Designing a minibinder for a mycobacterial short-chain dehydrogenase

The starting design is a 74-residue minibinder that lays a strand and a helix against a short-chain dehydrogenase from the Mycobacteriaceae.

Target: MPAALITGASSGIGRELARLFAADGVDVVVVSSERSVAALTALAEEVRSRHGVRVDTITMDLATPGAGRDLVGRVDALGVGIEYLVNNAGVGILGLTVQESDPAAVSRMVQLNVVTLTDLTLLYAARMVKAGHGAILNVGSVAG

Starting binder: MAKNTLTKKLIIKDGKIVLLANISLEEGSEEDYLEEIYRFLKHLEPIDPELIESETVSVEDNVVTITQILKPRR

This is the structural model for those sequences.
Amino acid sequence: MPAALITGASSGIGRELARLFAADGVDVVVVSSERSVAALTALAEEVRSRHGVRVDTITMDLATPGAGRDLVGRVDALGVGIEYLVNNAGVGILGLTVQESDPAAVSRMVQLNVVTLTDLTLLYAARMVKAGHGAILNVGSVAG
Amino acid sequence: MAKNTLTKKLIIKDGKIVLLANISLEEGSEEDYLEEIYRFLKHLEPIDPELIESETVSVEDNVVTITQILKPRR
């Protein structure tokens, strides 16, 4: 059964896409930070109960080095085939992060918004191109 | 200010399509585009032309790249 993998799934467009995939009978793997685990669990319970799809939840810090590869490994262990990848995890950062000059916060922003997103995209795109099907949506904010 | 932008790369292999898409939306525009985003992601349905401000298309080898500037929030 093909599944959708959605990062940043506890809120925003990621949560809404999880609902839409589930309403169409697509199994979902929903990912968020531990900070949002209550919202993620509530989403999983909602979509399981309403649509009867398989829902797997993963909480992890995607702003750490190697997180993209780690996530792929955890998803592989679930035994689901990812047909749709939604990269929605990110931090709204342009004005505040640049102004504050906090290297650790900037490093986490780059890791989350750029490195982890790129790793997930490349790892799943390679599989999808080999298989001849699949879709990846990368969700960004409008930034200068 | 940056505009609402959707970039689609359609990778065509053996008569099949893999979609790589990047979407950048102004905060608060998500509800306006949610159903359109879902339909194009799952079904490759084109974005409603009334929502498109401008569009460019390029083709290189087996990849078609479409960049659409979407109209501002209503």

The binder's second strand pairs, backbone to backbone, with the target from G134 to V142. Near one end of that strand, the binder's V18 rests on the target's M128 and V129. The binder's first helix sets L34, Y38, L41 and K42 against the target helix running from I13 to D24, with L41 also reaching the target's strand.

All structures and binding outcomes here come from computation, and none has been measured. Each variant is made from the best design so far, called the parent, and is compared with it. Replacements always refer to binder residues.

1. Would S29E disrupt binding to the target? No, predicted binding looks undisturbed. Neither serine nor glutamate makes a lasting contact from this position in the binder's helix, so the added charge seems to have nothing to attract or repel. The starting design remains the parent.

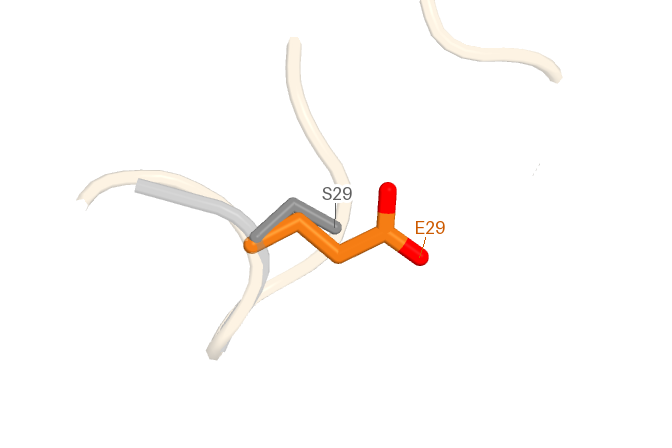
S29E has no target residue near enough to draw; in the close-ups, old side chains are gray, new ones orange and target residues blue. These views use one predicted model apiece and draw its polar contacts as dashes; the description keeps to bonds found in a majority of the models.

2. Would you expect E30V/K42N to push affinity up or down? Down, and steeply, in the prediction. In the helix, V30 gains contact with the target's I13 while the binder's L34 loses it. N42 still touches the target's F21 and Y84, but trades lysine's salt bridge with target D24 for hydrogen bonds to D24 and Y84. Either replacement could be responsible, and both are dropped.

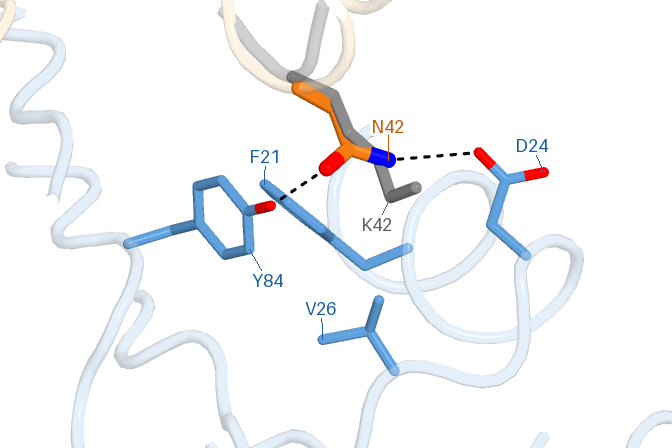
K42N beside the target's F21, D24, V26 and Y84.

3. Would L20H help or hurt the interaction? Hurt, according to the model. The binder's leucine, on the pairing strand, lies against the target's I136. Histidine keeps that contact, reaches target T121 and hydrogen-bonds to target N138. A polar ring costs more to strip of water, which may outweigh those additions beside a hydrophobic isoleucine. Leucine stays.

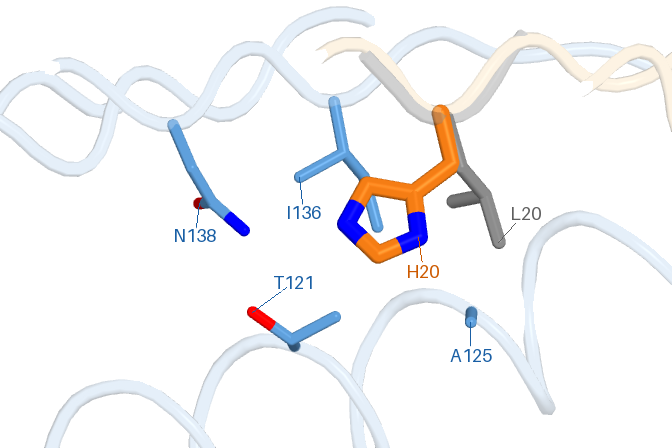
L20H with the target's T121, A125, I136 and N138.

4. Does K16F/V18R/E26L improve complementarity at the interface? No, predicted binding is far worse, and the binder finds no reliable placement. In the parent's pairing strand, K16 touches the target's G132, E26 grazes target V142, and V18 nestles against target M128, V129, G132 and H133. A long, charged arginine on that largely nonpolar patch is a plausible culprit, though it is not tested alone. None is kept.

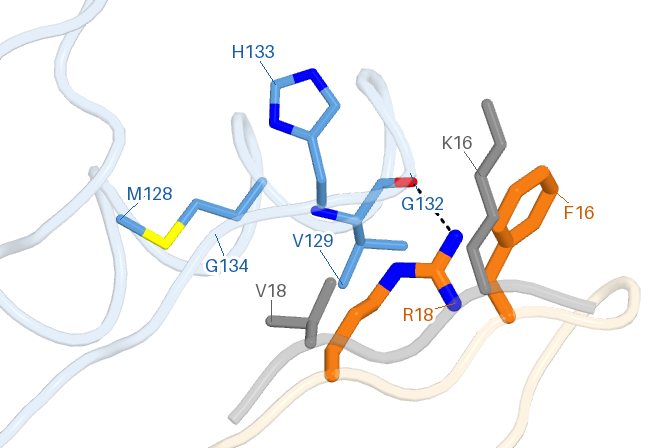
V18R and K16F near the target's M128, V129, G132, H133 and G134.

5. Is A21V a gain-of-affinity replacement? Yes, predicted affinity improves. Valine preserves the backbone hydrogen bonds to the target's I136 and N138 and adds side-chain contact with target L137. Its branched shape also suits a strand, and either feature may help. The binder's K42 loses its salt bridge with target D24, so that bridge appears dispensable. This variant becomes the parent.

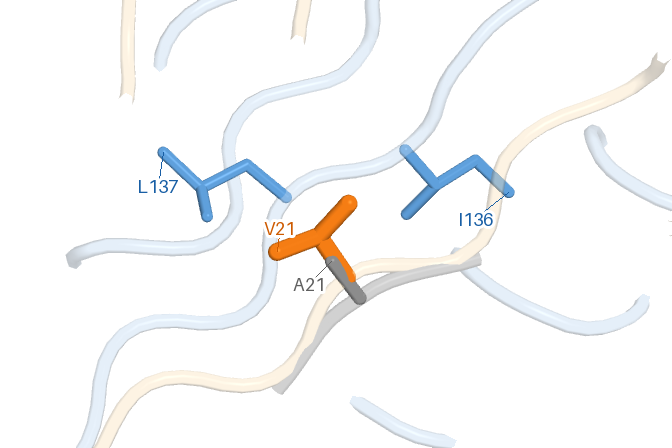
A21V next to the target's I136 and L137.

6. Would I23V disrupt binding? No, the computed result is about the same. Valine is one carbon smaller, yet it still meets the target's L137 and V139, and the backbone still bonds to target N138 and G140. Either branched hydrophobic residue seems adequate at this strand position. The parent keeps isoleucine.

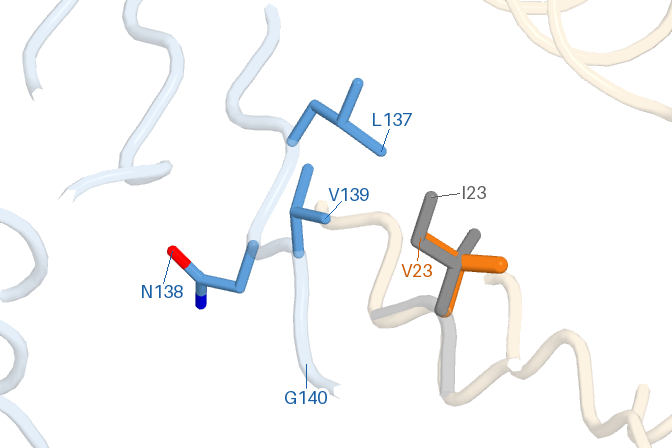
I23V with the target's L137, N138, V139 and G140.

7. What is your guess for K13F/L19Y/E26P, affinity up or down? Down, by prediction. In the binder's first strand, K13 lies against the target's V129 and hydrogen-bonds to its backbone, whereas phenylalanine only brushes it. Y19 keeps leucine's contacts, and P26, like glutamate, hardly reaches target V142. The binder's I11 and V18 also lose contacts with target V129 and G132, respectively. That end may be loosening, but no single replacement can be blamed. All are discarded.

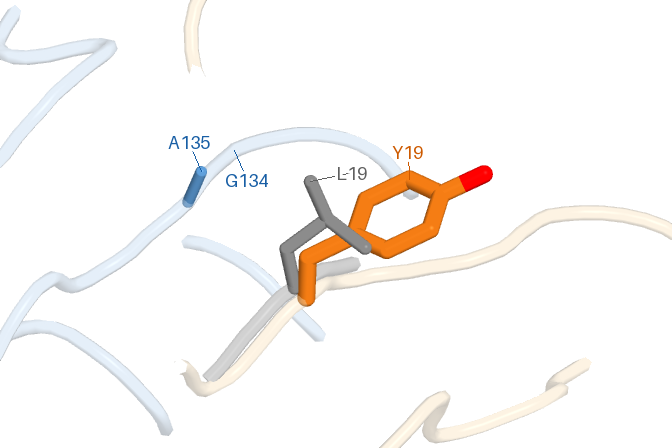
L19Y alongside the target's G134 and A135.

8. Would I17R help or hurt? Neither, really, as modelled. From the pairing strand, both isoleucine and arginine merely skim the target's loop from G132 to G134, which probably explains why a charge is tolerated. The parent is unchanged.

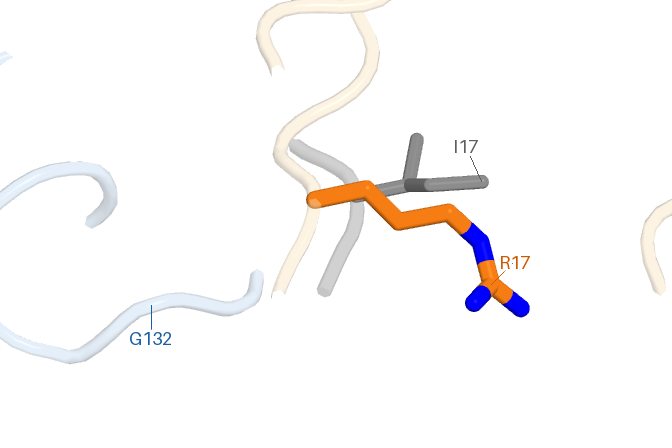
I17R near the target's G132.

9. Does L6I/V21A/E26I improve the fit to the target? Yes, predicted binding improves. Binder position 6 stays clear of the target, and the return to alanine at 21 gives up contact with target L137 while retaining the backbone bonds. I26 now sits against the target's V142, which glutamate only grazed. That hydrophobic pairing is an appealing explanation, although the replacements are not separated. This is the new parent, differing from the start by L6I/E26I.

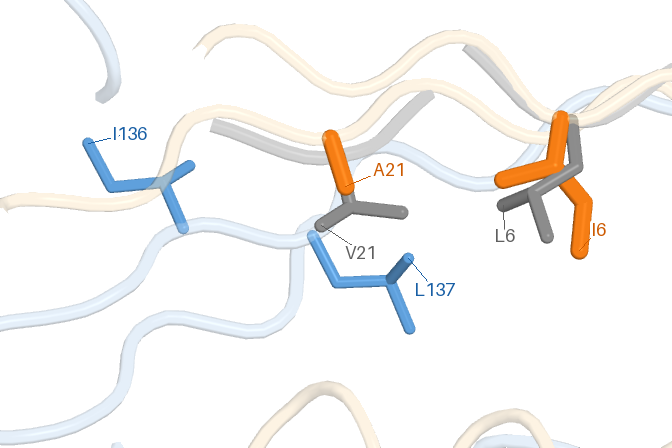
V21A and L6I, with the target's I136 and L137.

10. Does Y38L bring a gain in affinity? No, it reduces predicted affinity. From the binder's helix, tyrosine spans the target's L17, L20, F21 and D24, hydrogen-bonding to D24 and to the backbone of L20. Leucine reaches only L20 and F21 and has no hydroxyl to offer. The binder's L34 and L41 lose contacts too, suggesting that the ring helps seat the whole helix. Tyrosine is retained.

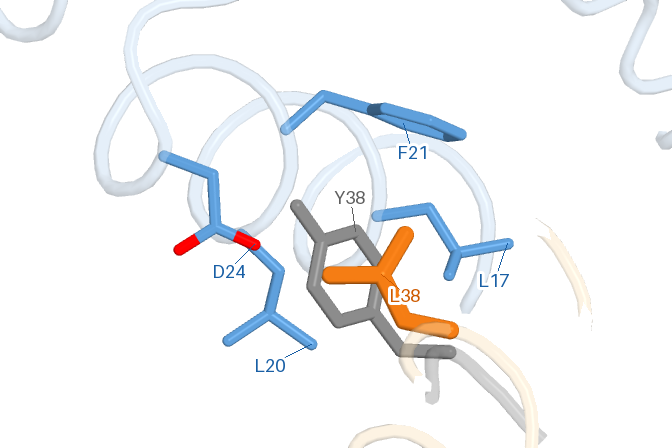
Y38L against the target's L17, L20, F21 and D24.

11. Would L25I disrupt binding? No, it looks undisturbed in the model. The pairing strand does lose backbone bonds, from position 25 to the target's G140 and V142 and from E27 to target V142. Meanwhile the binder's E30 gains contact with target V139 and a hydrogen bond to target S141, which may compensate. The parent keeps leucine.

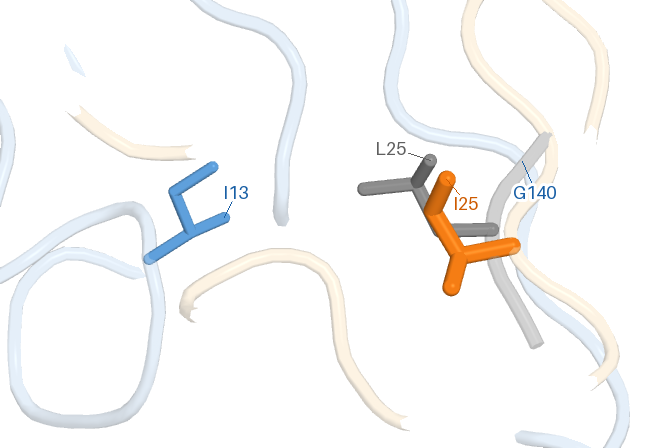
L25I with the target's I13 and G140.

12. Which way do you think K9N/I23V moves affinity? Up, the prediction says. Position 9, in the binder's first strand, has no lasting target contact as lysine or asparagine, and V23 makes the same contacts as isoleucine. The contacts therefore do not explain the gain. I23V alone was neutral in an earlier parent, which hints at K9N or the combination. Both are carried into the new parent.

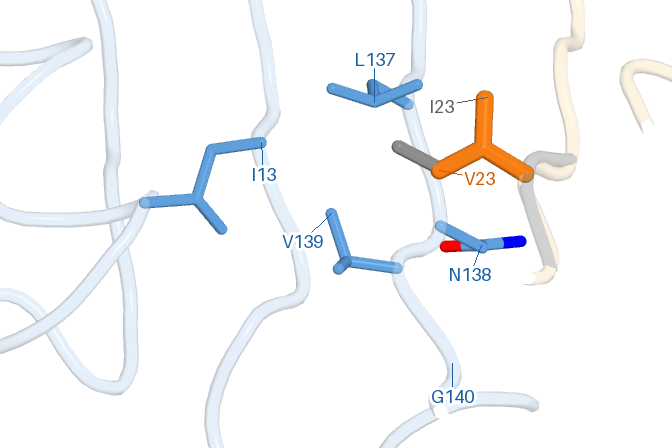
I23V among the target's I13, L137, N138, V139 and G140.

13. Would T7I/T56E help or hurt the interaction? Hurt, in the model, and the binder shifts position. Neither threonine has a steady target contact, nor does E56 in the third strand, but I7 now meets the target's L137. The binder's A2, N4 and I6 form backbone bonds with target G144, V142 and G140, while its V18 leaves target M128 and V129. A more hydrophobic first strand may encourage this competing arrangement, though T56E could contribute. Both are dropped.

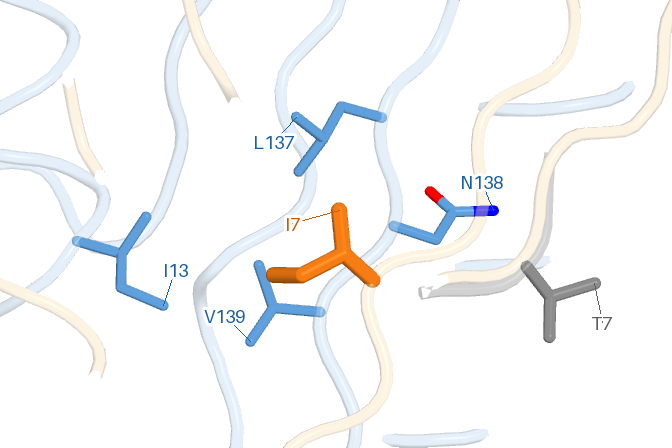
T7I, with the old binder laid onto the new pose, near the target's I13, L137, N138 and V139.

14. Does L25F/E30K improve complementarity? No, predicted binding worsens. F25 keeps the strand's backbone bonds to the target's G140 and V142. Where the helix's E30 only brushed target I13 and S141, lysine lies against I13 and V139 and hydrogen-bonds to S141. These apparently favorable contacts leave the decline unexplained. The parent stands.

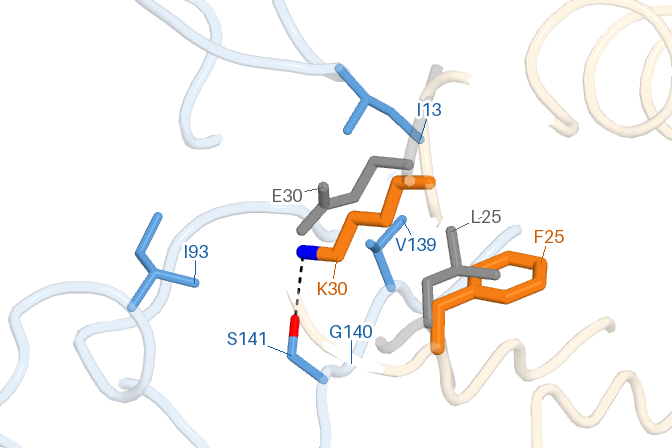
L25F and E30K with the target's I13, I93, V139, G140 and S141.

15. Is Y38K a gain-of-affinity replacement? No, predicted affinity falls sharply. Lysine forms a salt bridge with the target's D24 and still touches target L20, but it abandons target L17 and F21 and the backbone hydrogen bond. Together with Y38L, this suggests that the site favors a broad ring with a polar tip, and that neither a smaller hydrophobe nor a matching charge can stand in. Y38 stays.

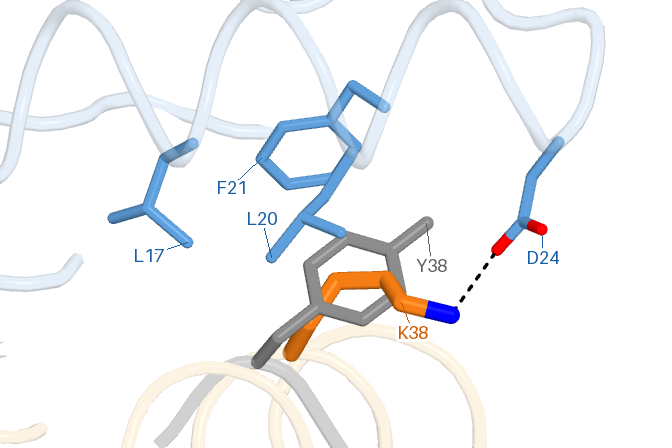
Y38K facing the target's L17, L20, F21 and D24.

16. Would Y38T/L41M/K42W disrupt binding? Yes, severely in the prediction, with no dependable binding arrangement left. All three original helix residues touch the target's F21, and L41 also reaches target A135 and L137. Losing tyrosine is a likely contributor, given the earlier variants at 38, but methionine and the bulky tryptophan may add to the damage. None is adopted.

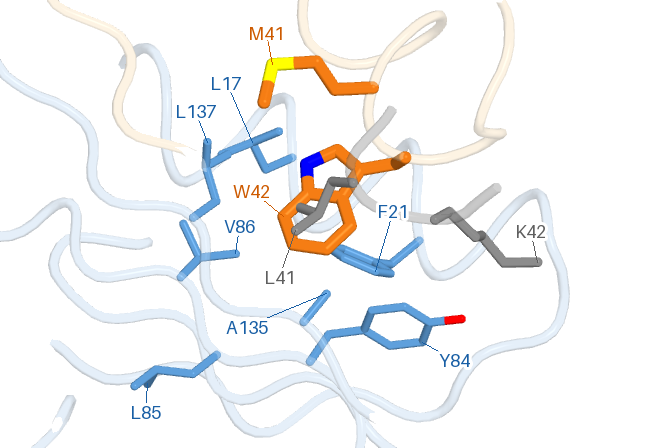
L41M and K42W amid the target's L17, F21, Y84, L85, V86, A135 and L137.

17. Would you say L19A/A21G/L34Q sends affinity up or down? Far down, as computed. The strand keeps its backbone bonds at 19 and 21, but A19 no longer rests on the target's A135, and flexible glycine generally suits strands poorly. In the helix, L34 covers the target's I13, E16, L17 and L20, whereas glutamine touches only E16. Lost hydrophobic packing probably matters, though each replacement's share is unknown. The parent is retained.

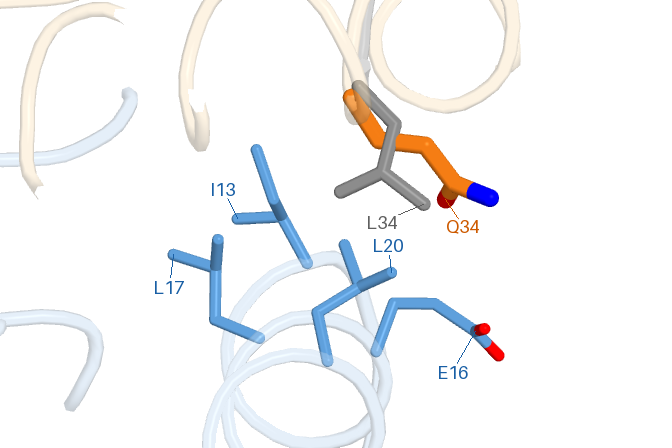
L34Q beside the target's I13, E16, L17 and L20.

The best design overall is variant 12, which carries L6I/K9N/I23V/E26I. Its modelled interface is confident, and it is predicted to bind far better than the start.

Final binder: MAKNTITKNLIIKDGKIVLLANVSLIEGSEEDYLEEIYRFLKHLEPIDPELIESETVSVEDNVVTITQILKPRR

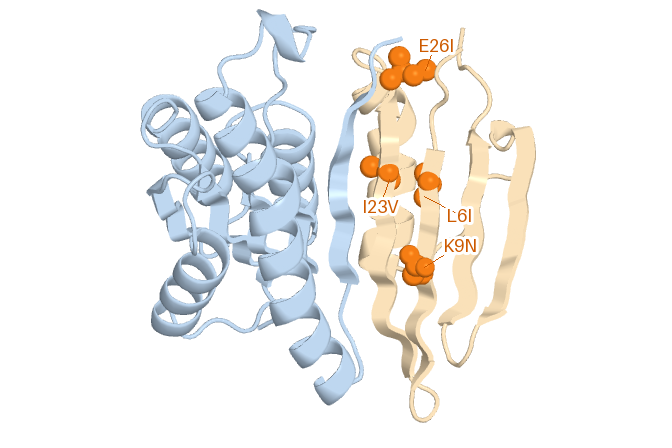
The final complex, with the target pale blue, the binder pale orange and side chains that differ from the start as orange spheres.

For this target, the predictions favor a binder strand paired along the target's G134 to V142 and bearing mostly nonpolar side chains. In the best design, V18 covers target M128 and V129, L19 meets target A135, and L20 lies on target I136. Alanine or valine serves at binder position 21, and valine or isoleucine at 23, beside target L137 and V139. Isoleucine at 26 reaches target V142, though its benefit is seen only alongside other replacements.

On the binder's helix, the predictions most clearly favor tyrosine at 38, with its ring on the target's L17, L20 and F21 and its hydroxyl near D24. Leucines at 34 and 41 flank it with hydrophobic packing, and K42 lies along target F21 and Y84. Binder positions 17 and 29, which hardly touch the target, tolerate charge.

The predictions argue against replacing the binder's Y38 or putting histidine at 20. More tentatively, since the evidence comes from combined replacements, they disfavor arginine at 18, glycine at 21, glutamine at 34 and a hydrophobic residue at 7. An extra hydrogen bond or salt bridge is no assurance of better predicted binding, especially when it displaces a well-placed hydrophobic or aromatic side chain.